The site on this SgcJ/EcaC family oxidoreductase from Streptomyces mobaraensis posed a mixed chemical problem: a binder had to cover aromatic and aliphatic side chains while satisfying the polar groups and exposed backbone beside them. Nothing was measured, so all structures and binding outcomes here are model predictions.

Target sequence: MNTDTAEAADITAIHRTVAEVERTQRAKDAEGFLALFHPEAIWTTAHGKVLIGFDAIAEFTRAVLPAASWDGDVTYEPVHVQFLRPGVAAVKVRQVYHSAEGDSEGAPLYVLTKQGDGRWLLHACQNTQVHAGE

Starting nanobody, numbered sequentially like the target: EVQLVESGGGLVQAGESLRLSCAASGSTSLFFFAGWYRQPPGKQREGVAAIIDWIYYLYAESVKGRFAISKANAKNTVYLQMNSLRPEDTAVYYCKVEDGEVTYWGQGTQVTVSS

Backbone model:
Amino acid sequence: MNTDTAEAADITAIHRTVAEVERTQRAKDAEGFLALFHPEAIWTTAHGKVLIGFDAIAEFTRAVLPAASWDGDVTYEPVHVQFLRPGVAAVKVRQVYHSAEGDSEGAPLYVLTKQGDGRWLLHACQNTQVHAGE
Amino acid sequence: EVQLVESGGGLVQAGESLRLSCAASGSTSLFFFAGWYRQPPGKQREGVAAIIDWIYYLYAESVKGRFAISKANAKNTVYLQMNSLRPEDTAVYYCKVEDGEVTYWGQGTQVTVSS
């Protein structure tokens, strides 16, 4: 197998993981979202909540995601995929919350790691809220 | 050193609206948690509405569809729009924010809804 074919398959799988982030967040599907995380994942949210390890991420997600009242929707678009080494990718994502009051934007960085079955899991997540025109 | 100042409370008739404001001073940080609590006469303080991080909006069941929380980051201010007010909404309303590991509370604003 040449590296172009393997890289194309990895990009497809990475995009699938980001699409699943979008789907589970829009559906308020806490368990579906949590299934996308590596067991040793870390996450810092856009406003600075530091979550170290799966248990912390799960506690936060189960408390807030099912209870959320969305009056708009969220979208997650992969903007750039950079392979740091085989099986490790840094992905820049454009996150937009579309509401009646207008759009607001996040700029997550996801570090994904490839598993033995070819899935790419979220291993480190750092979000930042974008303040347009400020 | 965040200081919270609530305003917009008062006496209104059932069915009317009020808008509470909570202005934060001493910090320009984006708050992880920003929310409103209320303490009805003779009862414990209870949660009303919250924004967790930037996009997770939560409401107490008793206020869903009537109240809306919002935030103006440029003004460092949190709002609570209260529509279709009922006598049961009578309480002292408190603003709460979390900035890093520190929790700040406002001193409260009275809302009284007469029938």
């Amino acid at each position: 197998m040449n590296t172009d074919t393997a890289e194309a398959a990895d990009i497809t799988a990475i995009h699938r993981t980001v699409a699943e982030v979008e789907r589970t967040q829009r559906a308020k599907d806490a368990e579906g979202f949590l299934a996308l995380f590596h067991p040793e994942a870390i996450w810092t949210t856009a406003h600075g909540k530091v979550l170290i390890g799966f248990d912390a991420i799960a506690e936060f997600t189960r408390a807030v995601l099912p209870a959320a009242s969305w009056d708009g929707d969220v979208t997650y678009e992969p903007v750039h995929v950079q392979f740091l080494r085989p099986g490790v990718a840094a992905v820049k994502v454009r996150q937009v919350y579309h509401s009646a009051e207008g759009d607001s934007e996040g700029a997550p960085l996801y570090v994904l790691t490839k598993q033995g079955d070819g899935r790419w899991l979220l291993h480190a997540c750092q979000n930042t809220q974008v303040h347009a025109g400020e | 050193e965040v200081q919270l100042v609530e305003s917009g409370g008062g006496l209104v008739q059932a069915g009317e609206s009020l808008r509470l404001s909570c202005a934060a001073s001493g910090s320009t940080s984006l708050f992880f948690f920003a929310g409103w609590y209320r303490q009805p006469p003779g009862k414990q303080r209870e949660g009303v509405a919250a924004i967790i991080d930037w996009i997770y909006y939560l409401y107490a069941e008793s206020v869903k569809g009537r109240f809306a929380i919002s935030k103006a980051n440029a003004k460092n201010t949190v709002y609570l729009q209260m529509n279709s007010l009922r006598p049961e909404d009578t309480a002292v309303y408190y603003c709460k924010v979390e900035d890093g590991e520190v929790t700040y509370w406002g001193q409260g604003t009275q809302v009284t809804v007469s029938s």

The nanobody initially engaged mainly through CDR2, which held positions 52 to 59, with help from CDR1 positions 30 to 32.

The first step swapped isoleucine 52 to proline, aspartate 53 to isoleucine and tryptophan 54 to phenylalanine. On the target, the isoleucine had touched Val64, the aspartate had hydrogen-bonded to Thr45 and the Ala46 and His47 backbone, and the tryptophan had lain against Gln95 and Ser104 to Gly106. What these swaps produced was essentially unaltered predicted binding, and the starting sequence remained the working design. The pose changed, however: Phe54 moved to the target's Trp43, Phe60 and Leu65, Ile53 met Val64, and the Pro52 backbone bonded to His47. New hydrophobic packing may have offset the lost polar bonds.

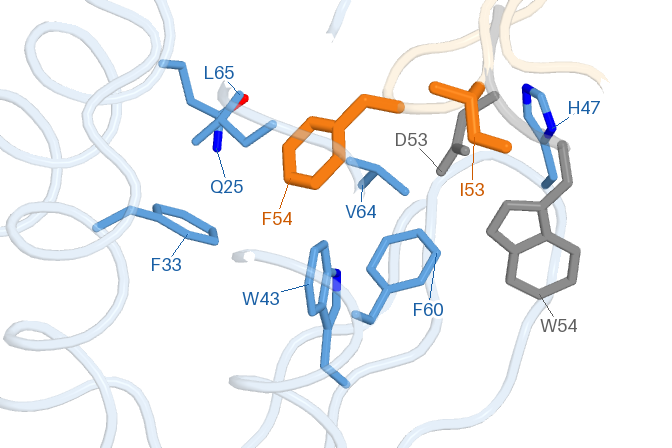
Tryptophan 54 to phenylalanine and aspartate 53 to isoleucine near target Trp43, Phe60 and Val64, with the old binder laid onto the new pose, old side chains gray, new ones orange and target residues blue. The close-ups each come from a single predicted structure, whose polar contacts are dashed; the text goes by what most predictions agree on, which may be fewer bonds.

Next came phenylalanine 32 to tryptophan, tyrosine 56 to tryptophan and tyrosine 57 to threonine. The old residues had respectively touched the target's Lys49 and Phe60, bonded to Gln25 amid Phe60, Val64, Leu65 and Trp70, and paired backbones with Ser69. In predicted binding, the swaps made the binder superior, and it became the working design. Trp32 added the target's His47, Trp56 kept the Gln25 bond while trading Leu65 for Trp43 and Ala68, and Thr57 bonded further to the Ser69 backbone. Larger rings plausibly filled the surface better, though no swap was isolated.

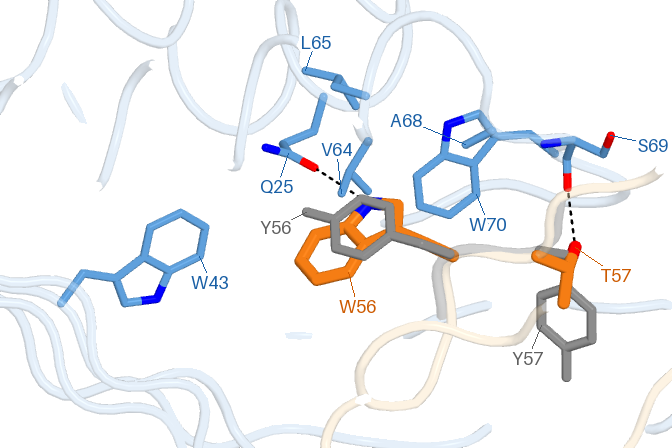
Tyrosine 56 to tryptophan and tyrosine 57 to threonine beside target Gln25, Trp43, Ser69 and Trp70.

The third step tried aspartate 53 to glutamine, tryptophan 56 to valine and tyrosine 59 to glutamate, replacing partners of the target's Thr45 loop region, Trp43 patch and Ser69. Predicted affinity turned out far lower, and the swaps were dropped. No reliable pose emerged, but valine probably left a hollow, and glutamine may have been too long for the aspartate's bonds.

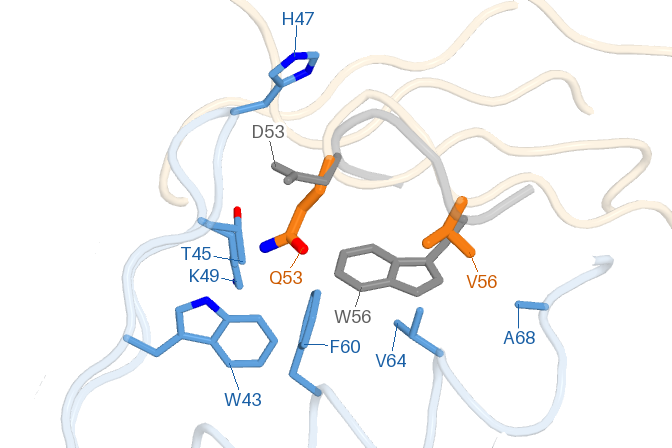
Tryptophan 56 to valine and aspartate 53 to glutamine, laid onto the earlier pose near target Trp43, Thr45 and His47.

Isoleucine 52 to threonine, isoleucine 55 to arginine and tyrosine 59 to isoleucine followed. The old side chains had rested on the target's Phe60 and Val64, Trp70 and Tyr97, and Ser69, respectively. The result was much weaker predicted binding, so the working design stood. The binder could not be placed with confidence, perhaps because polar groups now faced greasy surfaces.

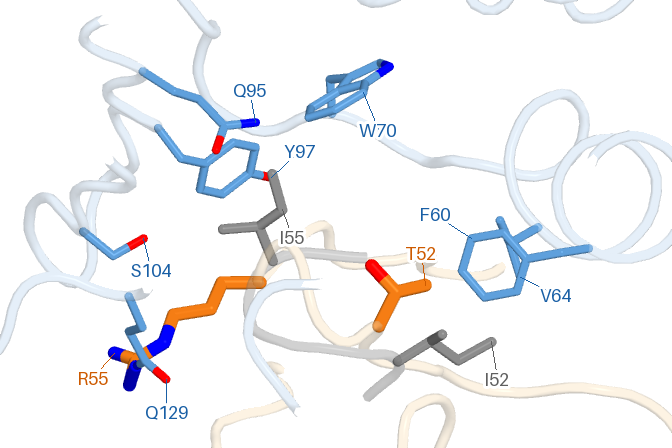
Isoleucine 55 to arginine and isoleucine 52 to threonine near target Phe60, Val64, Trp70 and Tyr97.

The fifth step combined isoleucine 52 to alanine, tryptophan 56 to arginine and leucine 58 to phenylalanine. The first two had shared the target's Phe60 and Val64, and the leucine had touched Ala67. Modelled binding was far inferior, and the variant was set aside. Its pose was uncertain, though burying a charge where the indole had been seemed a likely cost.

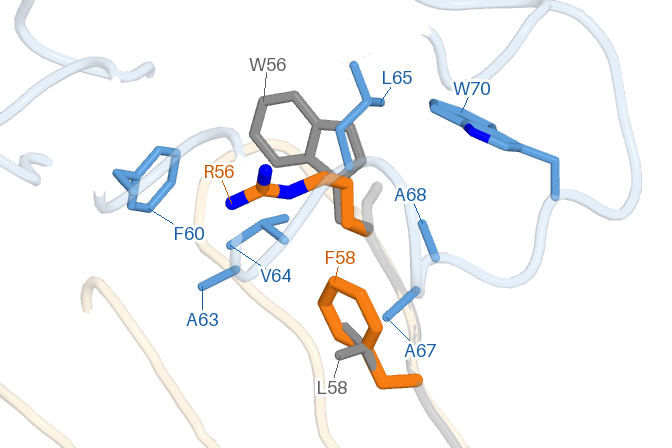
Tryptophan 56 to arginine and leucine 58 to phenylalanine, laid onto the earlier pose near target Phe60, Ala67 and Trp70.

Leucine 30 to isoleucine and isoleucine 52 to lysine then altered contacts with the target's His47 and its Phe60 and Val64, respectively. Computed affinity came out much lower, and neither was kept. No dependable complex formed; lysine on a hydrophobic helix face was the more obvious suspect.

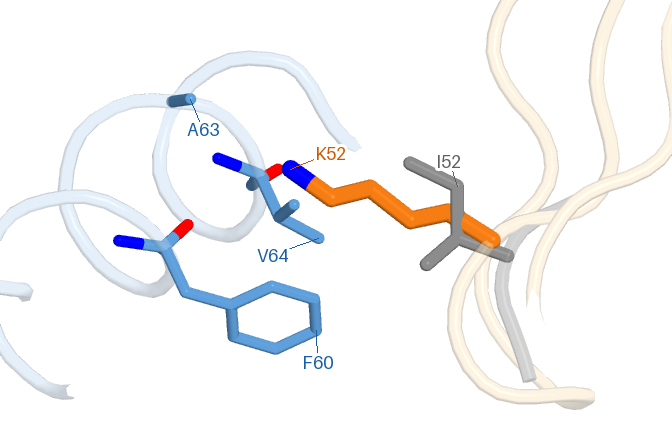
Isoleucine 52 to lysine, laid onto the earlier pose beside target Phe60, Ala63 and Val64.

The seventh step swapped aspartate 53 to isoleucine and leucine 58 to proline, changing the partners of the target's Thr45 to His47 and of Ala67. This produced far weaker predicted binding and was discarded. The pose was unresolved. Isoleucine could not make the carboxylate's hydrogen bonds, and proline may have distorted CDR2; Ile53 had earlier been tolerated only in a different pose.

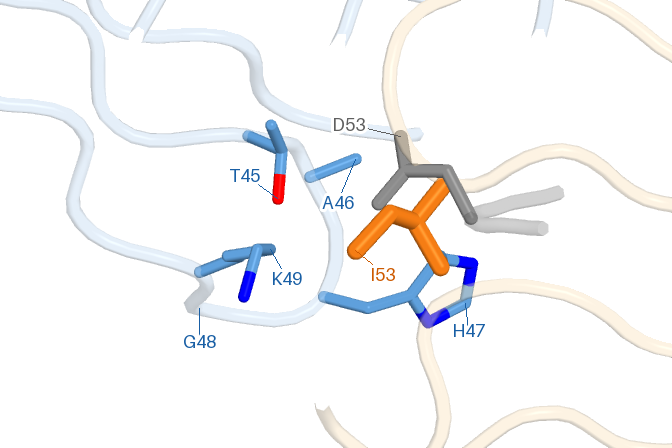
Aspartate 53 to isoleucine beside target Thr45, Ala46 and His47.

Next were isoleucine 52 to asparagine, leucine 58 to phenylalanine and, in CDR3, glutamate 101 to aspartate. The first two had covered the target's helix from Phe60 to Ala67, while the glutamate had no stable contact. The binder was predicted to be greatly inferior to the working design, which stayed. Without a trustworthy pose, a poorer fit against that helix was only a guess.

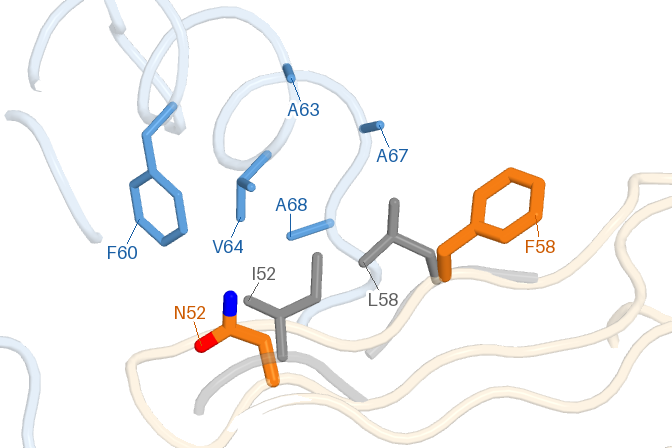
Leucine 58 to phenylalanine and isoleucine 52 to asparagine, laid onto the earlier pose near target Phe60, Val64 and Ala67.

The ninth step paired tryptophan 56 to valine with glycine 100 to isoleucine. The tryptophan had spanned the target's Gln25, Trp43 and Trp70; the glycine had made no lasting contact. Expected affinity fell steeply, and both were abandoned. No convincing pose appeared. Losing the indole probably mattered, though replacing glycine could also have strained CDR3.

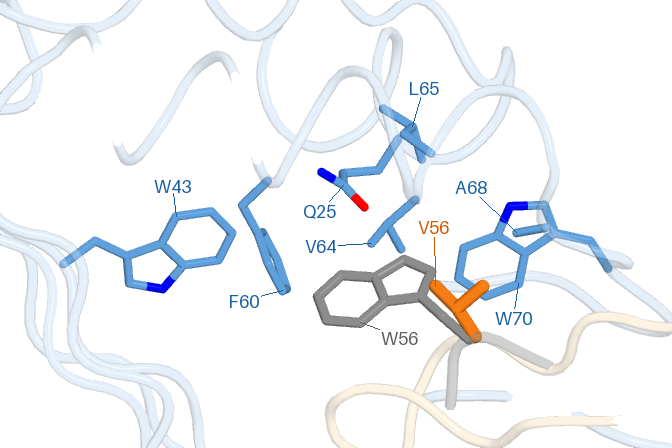
Tryptophan 56 to valine, laid onto the earlier pose among target Gln25, Trp43, Phe60 and Trp70.

Isoleucine 52 to proline, leucine 58 to glycine and glycine 100 to alanine came next, the first two replacing cover for the target's Phe60, Val64 and Ala67. What they produced was much weaker modelled binding, leaving the working design in place. The placement was unreliable, possibly through lost packing and altered backbone flexibility.

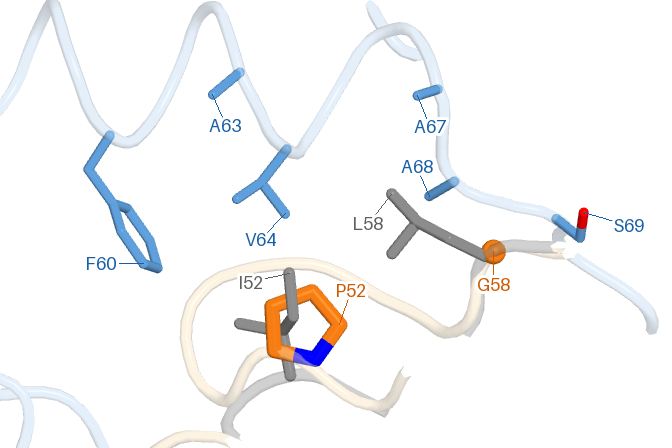
Leucine 58 to glycine and isoleucine 52 to proline, laid onto the earlier pose near target Phe60, Val64 and Ala67.

The eleventh step tried phenylalanine 31 to asparagine and leucine 58 to tyrosine. The phenylalanine had only grazed the target's His47, and the leucine had sat on Ala67. Predicted binding was far inferior, and neither was retained. No firm pose emerged, and such modest contacts did not explain so large a loss.

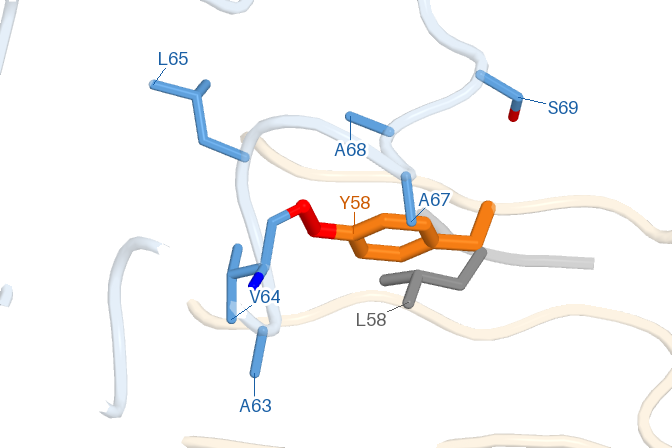
Leucine 58 to tyrosine near target Val64, Ala67 and Ala68.

Then came aspartate 53 to serine, tryptophan 54 to tyrosine and glutamate 98 to alanine. The aspartate had gripped the target's Thr45 to His47, the tryptophan had lain across Gln95, Tyr97 and Ser104, and the glutamate had no persistent partner. Computed affinity turned out far lower, and the set was dropped. The pose was indeterminate; serine may have been too short to replace the aspartate's bonds.

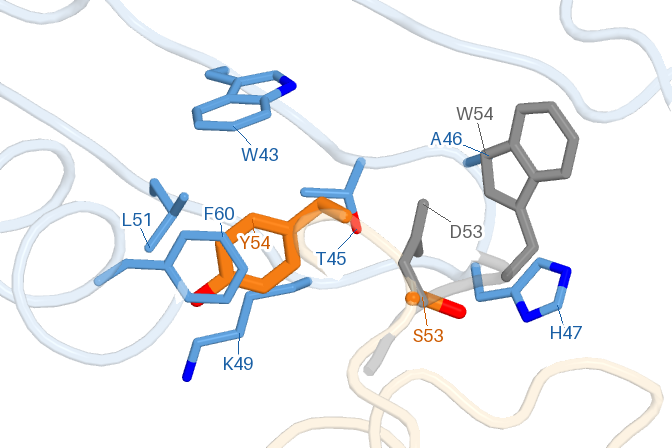
Tryptophan 54 to tyrosine and aspartate 53 to serine, laid onto the earlier pose near target Thr45, Ala46 and His47.

The thirteenth step swapped tryptophan 54 to histidine and isoleucine 55 to methionine. The tryptophan had packed on the target's strands without hydrogen bonding, and the isoleucine on Trp70 and Tyr97. The pair produced tighter predicted binding and entered the working design. His54 covered less surface but bonded to the target's Gln95 and Ser104, while Met55 lay against Val74 and Tyr97. A polar ring and a longer, flexible neighbor may each have helped.

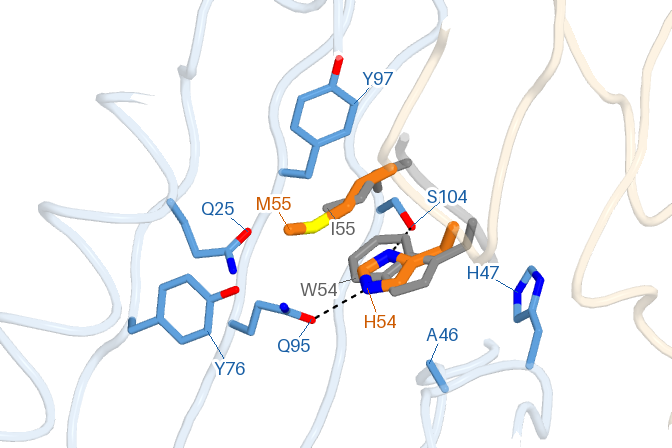
Tryptophan 54 to histidine and isoleucine 55 to methionine near target Gln95, Tyr97 and Ser104.

Histidine 54 to tyrosine and threonine 57 to arginine followed, replacing those Gln95 and Ser104 bonds and a backbone partner of the target's Ser69. In modelled binding the result was superior, and both were carried forward. Tyr54 regained broad packing and bonded to the target's Gln95, Asn127 and Gly106 backbone. Arg57 kept the Ser69 pairing and added packing on Tyr97. Tyrosine seemed to unite coverage with polar bonding, suggesting that its earlier poor showing reflected the surrounding sequence, perhaps the missing Asp53.

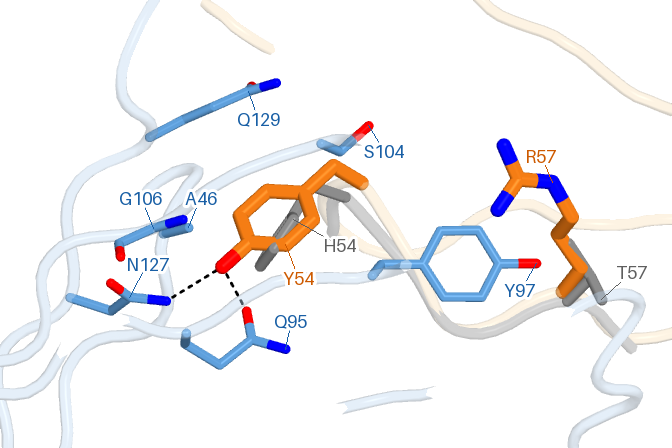
Histidine 54 to tyrosine and threonine 57 to arginine near target Gln95, Tyr97, Gly106 and Asn127.

The fifteenth step tried aspartate 53 to glutamine and tyrosine 54 to asparagine, replacing bonds to the target's Thr45 to His47 and to Gln95, Gly106 and Asn127. Predicted affinity turned out far lower, and the working design stood. No credible pose was found, probably because adjacent anchors were disturbed together.

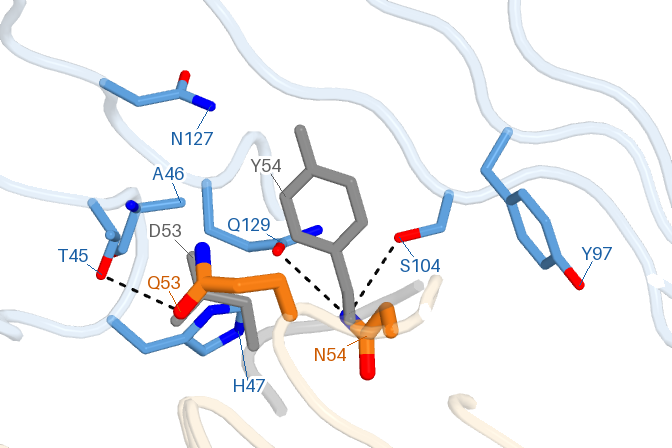
Tyrosine 54 to asparagine and aspartate 53 to glutamine near target Thr45, His47 and Asn127.

The best design came from step fourteen, carried Trp32, Tyr54, Met55, Trp56 and Arg57, and was predicted to bind far better than the start, with a confident interface.

Final sequence: EVQLVESGGGLVQAGESLRLSCAASGSTSLFWFAGWYRQPPGKQREGVAAIIDYMWRLYAESVKGRFAISKANAKNTVYLQMNSLRPEDTAVYYCKVEDGEVTYWGQGTQVTVSS

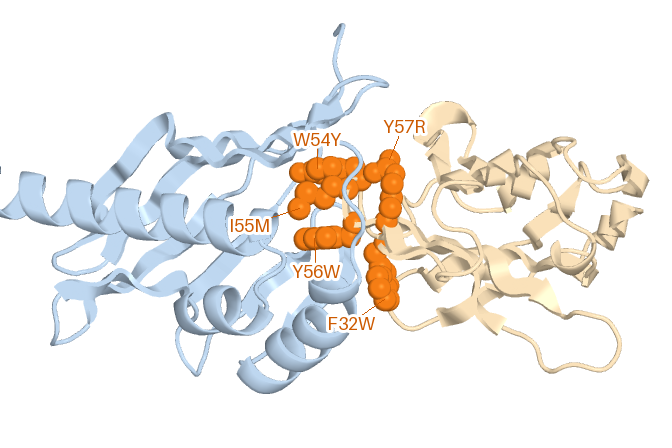
The whole final complex, with the target pale blue, the binder pale orange and side chains that differ from the start as orange spheres.

Although no swap was tested alone, the predictions favored an interface carried by CDR2. They favored aspartate at binder position 53 for the target's Thr45 and adjoining backbone, and a hydrogen-bonding ring at 54, tyrosine in the best design, for Gln95 and Asn127. Large aromatics suited 56, against the target's Trp43 and Trp70, and 32, against His47 and Phe60. Medium hydrophobic side chains suited 52, 55 and 58, while 57 accepted varied side chains with its backbone paired to the target's Ser69. The predictions argued against replacing Asp53 in this pose, shrinking Trp56, placing charge at 52, 55 or 56, and putting aromatics, glycine or proline at 58.